Q: What surface does this 79-residue minibinder cover on its target, a TetR family transcriptional regulator C-terminal domain-containing protein from Actinomycetes?
Target: MDFWHRVVEPALAEPPGVRRLRAVCANSVDYLETPLLPGGCLMTAALTEYDSRPGRVRDAVAEVWSRWQDQLRTDLTTAVNNGELPAEFDTDQALFEIVAAGLALNAAMQLQHDQAAAGRASRAIERALDQT
Starting binder: SDLPPLPGETPDEHRERRRRLRESQADFARFVARKLRGVEAQIRATKGGGEAEALLALARRHYGEVLPFMLEEIPRQPD

A: Two binder helices lie across the target's nonpolar loop at L36 to P38, a helical patch including L42, A46, Y50 and V57, and the charged residues E49, R53, R56 and R67. Every structure and outcome here is computed, and none is measured. Each variant carries swaps in the binder and is compared with the best design so far.

Q: Is L58F predicted to impair binding?

A: No, predicted binding is left intact. Both side chains rest against target L36 and L37 from the second helix, so the ring seems to add little. The starting design stays.

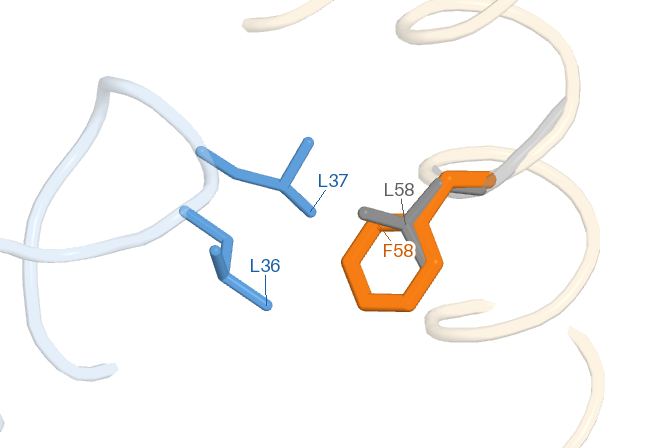
L58F beside target L36 and L37, with the old side chain gray, the new one orange and target residues blue. Each close-up shows one of several predicted models, with close polar atoms joined by dashes; the description keeps to bonds found in a majority of the models.

Q: Does the R17Y and I43Y variant show enhanced predicted affinity?

A: No, it is greatly diminished, with no reliable docked structure. In the first helix, R17 sits near target R56 and I43 touches target P38. A bulky tyrosine might crowd that loop, but neither swap can be blamed individually.

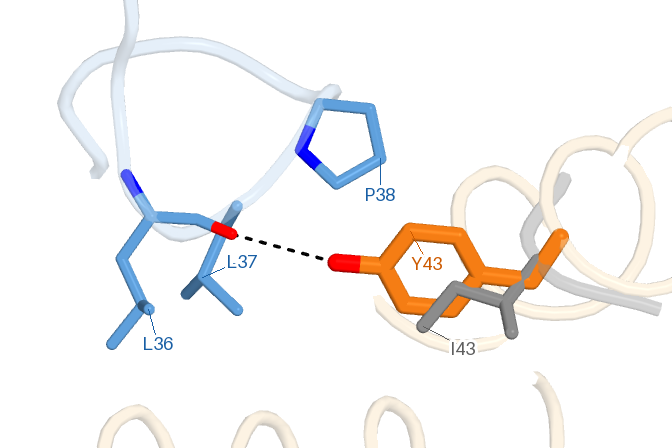
I43Y with target L36, L37 and P38.

Q: True or false: with R17D alone, the binder is expected to bind less well.

A: False; it is predicted to bind better. Arginine puts a positive charge beside target R56, whereas aspartate forms a salt bridge with it, plausibly turning repulsion into attraction. R17D is carried forward.

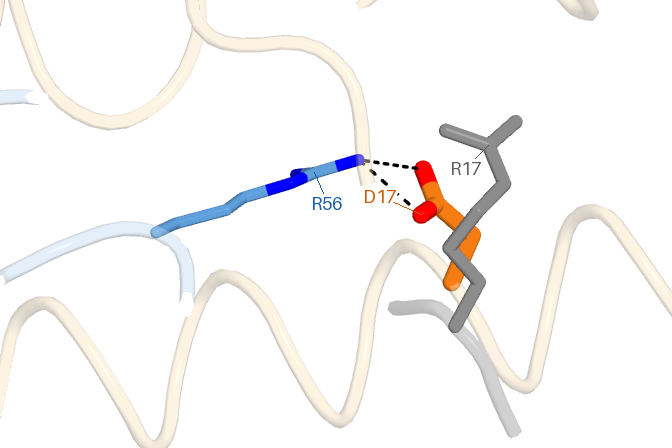
R17D with target R56.

Q: How does F31I stack up against the best design so far?

A: Far behind in predicted binding, and it cannot be placed with confidence. From the first helix, F31 spreads across target L42, A45, A46, E49 and Y50. A shorter, branched isoleucine probably cannot cover that area.

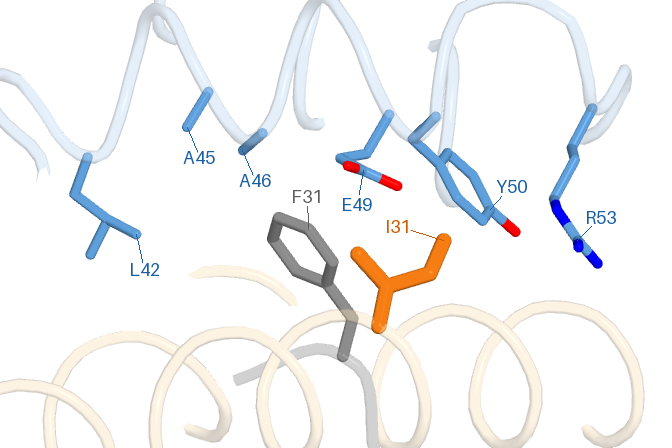
F31I with target L42, A45, A46, E49 and Y50.

Q: Rank A59L against the best design so far: which binds more strongly?

A: The existing design, by a wide predicted margin. A59 in the second helix nestles against target L37, while the variant has no trustworthy binding position. Leucine may fit this close approach poorly.

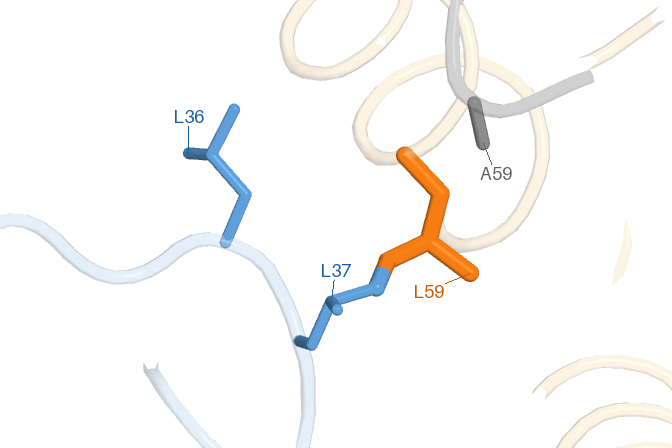
A59L with target L36 and L37.

Q: Does D79W impair binding in the model?

A: Yes, predicted binding is impaired. At the tip of the binder's tail, D79 only grazes target R56, and tryptophan finds no lasting contact. Losing a negative charge near that arginine may matter, though so faint a contact explains little.

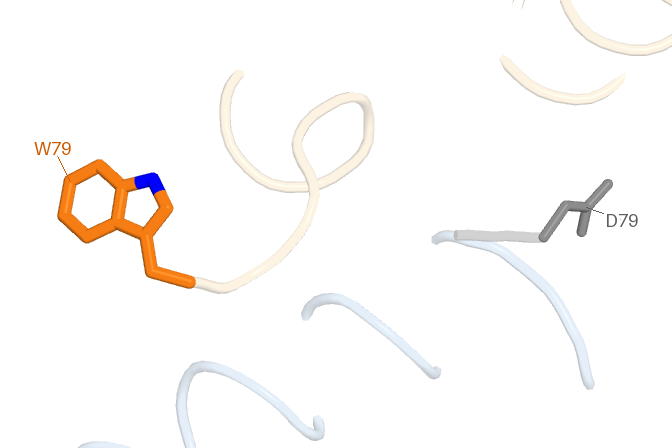
D79W, with the old binder laid onto the new pose and no target residue close enough to draw.

Q: Is affinity expected to be enhanced by R34E with A59L?

A: No, predicted affinity falls sharply, and the docking is uncertain. In the first helix, R34 forms a salt bridge with target E49, which glutamate would be expected to repel. But A59L does comparable damage alone, so the cost of R34E is unknown.

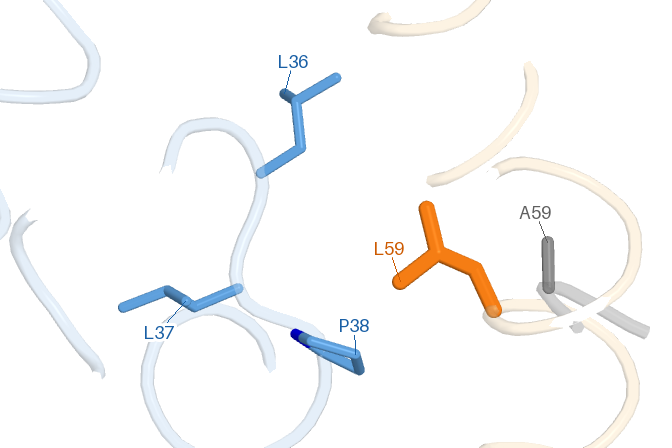
A59L with target L36, L37 and P38.

Q: True or false: with H62T and P68I, the modelled binder no longer binds as well.

A: False; it is predicted to bind far better. In the second helix, threonine keeps histidine's contact with target L37, and position 68 has no steady target contact either way. Replacing proline may steady the helix, but the contacts do not explain the gain or assign credit. Both swaps are carried forward.

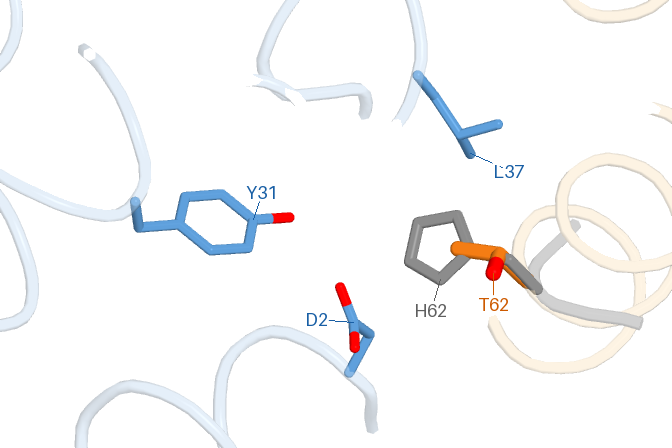
H62T with target D2, Y31 and L37.

Q: Where does D27I stand against this new best design?

A: Far behind it in predicted binding. D27, in the first helix, hydrogen-bonds to target Y50 and pairs with target R53. Isoleucine keeps the backbone hydrogen bond and leans on Y50, but loses the side-chain bond and salt bridge, which nonpolar contact apparently cannot replace.

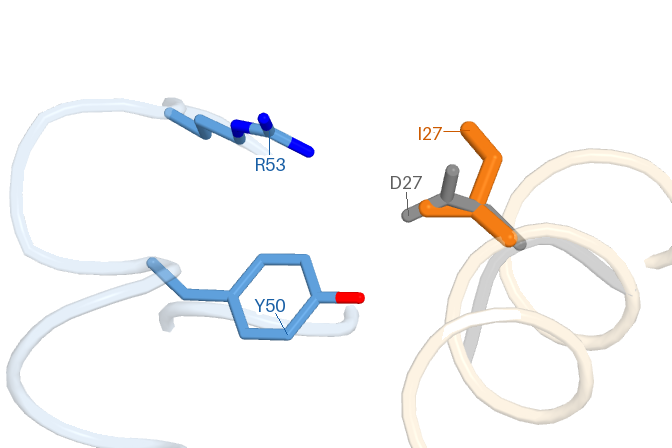
D27I with target Y50 and R53.

Q: Which ranks higher, A59W with I74L or the best design so far?

A: The existing design is predicted to bind more strongly. Tryptophan adds contact with target P38 and a hydrogen bond to target L36's backbone, but binder L58 and T62 lose hold of that loop. Late in the second helix, L74 keeps contact with target R56 and V57 and adds a backbone hydrogen bond to R56. Tryptophan may displace its neighbours, though the swaps are not separated.

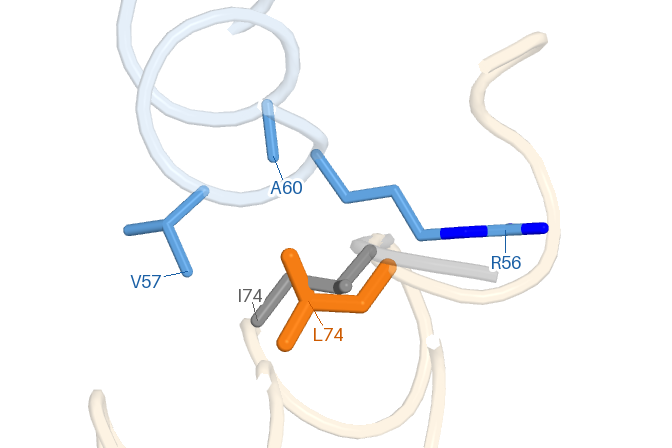
I74L with target R56, V57 and A60.

Q: Do D17L and L58I impair predicted binding?

A: No, it remains about the same. Position 17 gives up its salt bridge to target R56, while I58 still meets target L36 and L37. New contacts, from binder L55 to L36 and binder P75's backbone to R56, may compensate. Neither swap is kept.

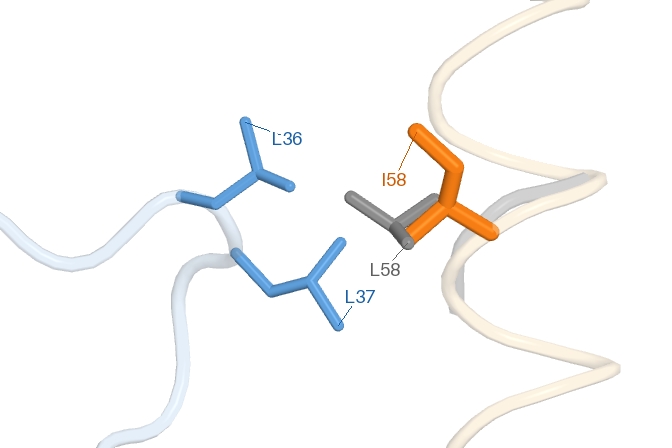
L58I with target L36 and L37.

Q: Does T62S show enhanced affinity in the predictions?

A: No, predicted affinity is comparable. Threonine sits against target L37, whereas serine merely brushes target D2 and L37, suggesting that snug contact here is dispensable. T62 stays.

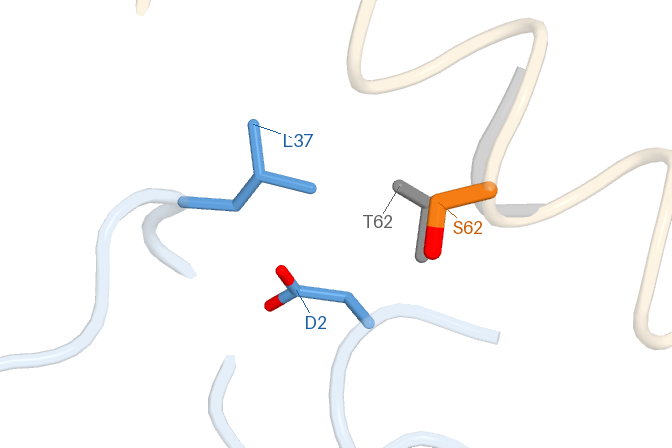
T62S with target D2 and L37.

Q: True or false: I43V is expected to weaken binding.

A: False; it is predicted to bind about as well. Valine is one carbon smaller and still reaches target P38, apparently enough for this spot. I43 stays.

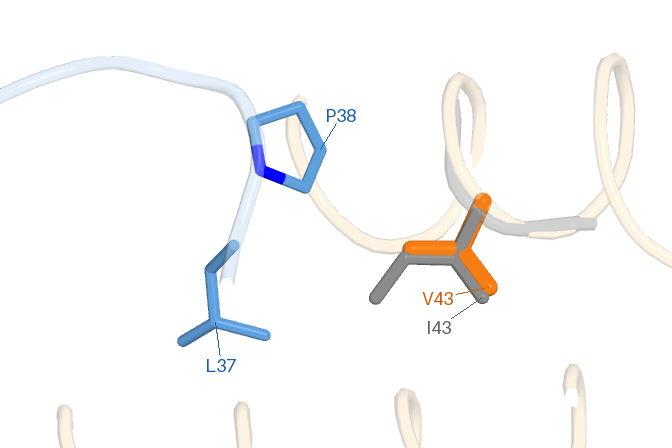
I43V with target L37 and P38.

Q: How does E73R with I74R stack up?

A: Far behind in predicted binding. Second-helix E73 forms a salt bridge with target R67; arginine pairs with target E63 instead but brings like charge near R67. R74 loses isoleucine's close fit against target R56 and V57, and the binder's tail lets go of R56. Added positive charge probably suits these arginines poorly, though either swap could dominate.

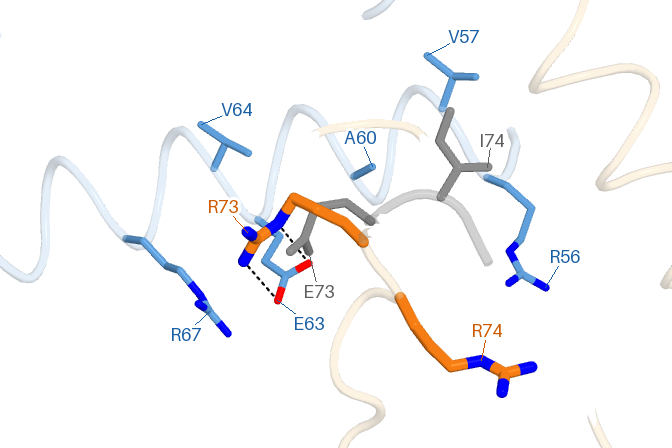
E73R and I74R with target R56, V57, E63 and R67.

Q: Rank L21S with V66A against the best design so far.

A: The existing design binds more strongly in the prediction. First-helix L21 lies against target R56, and second-helix V66 against target L42. The smaller replacements hardly reach them, and binder I74 also loses contact with R56. Reduced nonpolar contact is a likely cause, with each swap's share unknown.

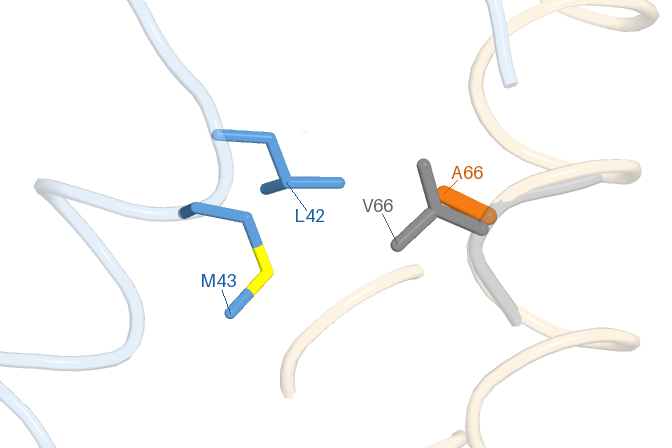
V66A with target L42 and M43.

Q: Do D17R and P75K impair modelled binding?

A: No, they improve predicted binding. Position 17 again puts like charge near target R56, but K75, at the second helix's end, makes a backbone hydrogen bond to R56 that proline did not. Binder I74 also bonds to R56 and reaches target A60, while binder M70 gains target V64. A better-seated helix end may outweigh the lost salt bridge, although P75K is not tested alone. Both swaps are carried forward.

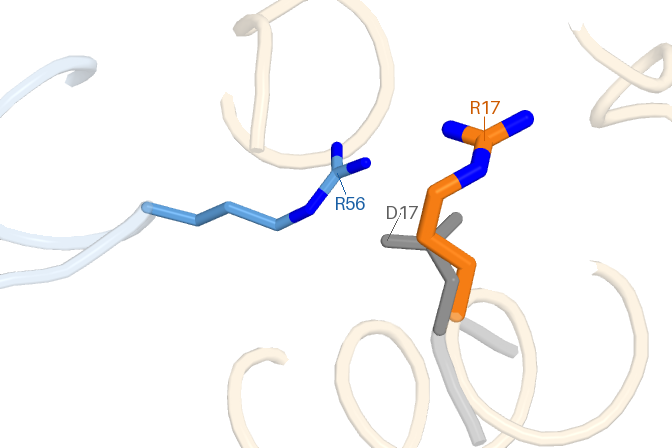
D17R with target R56.

Q: Does I74Y show enhanced predicted affinity?

A: No, it is much diminished. Tyrosine keeps the backbone hydrogen bond to target R56 and touches target V57 and A60, but no longer nestles against R56, and binder K75 loses its bond there. The ring seems too bulky for this site.

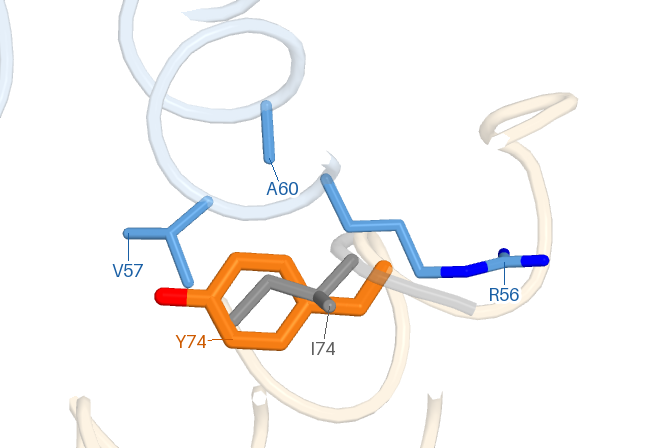
I74Y with target R56, V57 and A60.

Q: True or false: with S24M and F28A, predicted binding falls.

A: True, it is predicted to bind far less well. In the first helix, methionine improves on serine's faint contact with target R56 and V57, but alanine gives up F28's hold on target Y50 and V57. Binder L21 and M70 lose contacts too. The missing ring is the likelier cause, though it is not isolated.

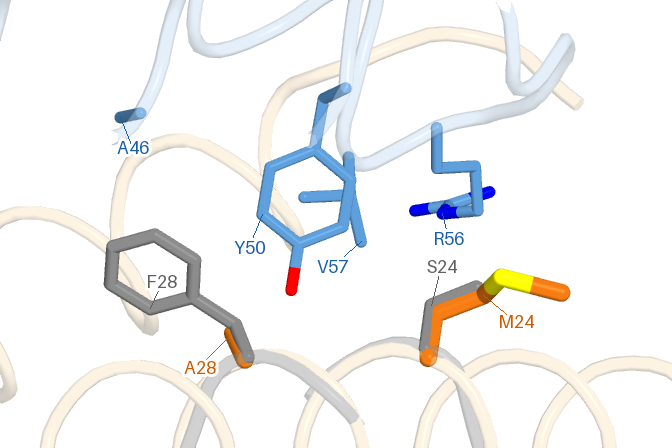
S24M and F28A with target A46, Y50, R56 and V57.

Q: How does F31Y with E73Q compare with the best design so far?

A: Roughly level in predicted binding. Tyrosine covers most of phenylalanine's patch and hydrogen-bonds to the backbone of target L42 and A46. Glutamine trades the salt bridge with target R67 for a hydrogen bond. Both may be tolerated, or their effects may cancel; neither is kept.

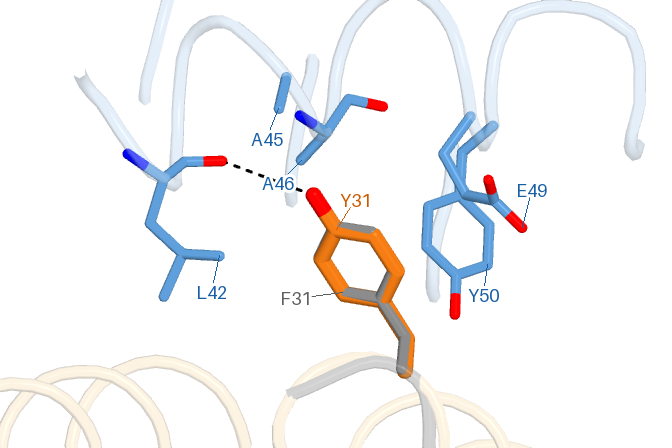
F31Y with target L42, A45, A46, E49 and Y50.

Q: Which design is best overall?

A: The one with H62T, P68I and P75K, with position 17 back at arginine. It is predicted to bind far better than the start, through a confidently modelled interface.
Final binder: SDLPPLPGETPDEHRERRRRLRESQADFARFVARKLRGVEAQIRATKGGGEAEALLALARRTYGEVLIFMLEEIKRQPD

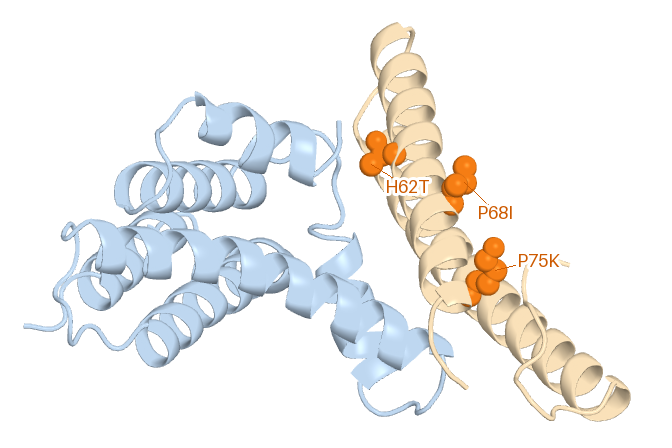
The final complex, with the target pale blue, the binder pale orange and side chains that differ from the start as orange spheres.

Q: What does this target want from a binder?

A: The predictions favor an aromatic ring at binder position 31, over the target's L42 to Y50 patch, and aspartate at 27 for target Y50 and R53. They favor a small alanine at 59 beside target L37, and isoleucine at 74 against target R56, V57 and A60. Paired swaps give weaker support for keeping F28 and nonpolar side chains at 21 and 66, and for replacing prolines 68 and 75.

Binder R34 and E73 match target E49 and R67 in charge, though neither is shown to be essential, and the tail fares better with aspartate than tryptophan at 79. Position 58 accepts several nonpolar residues, 43 takes isoleucine or valine, and 62 takes threonine or serine. Aspartate at 17 helps the starting design, but the best one does without it.

The predictions argue against removing the ring at 31 or the acid at 27, enlarging 59, and placing tyrosine at 74 or arginines at both 73 and 74.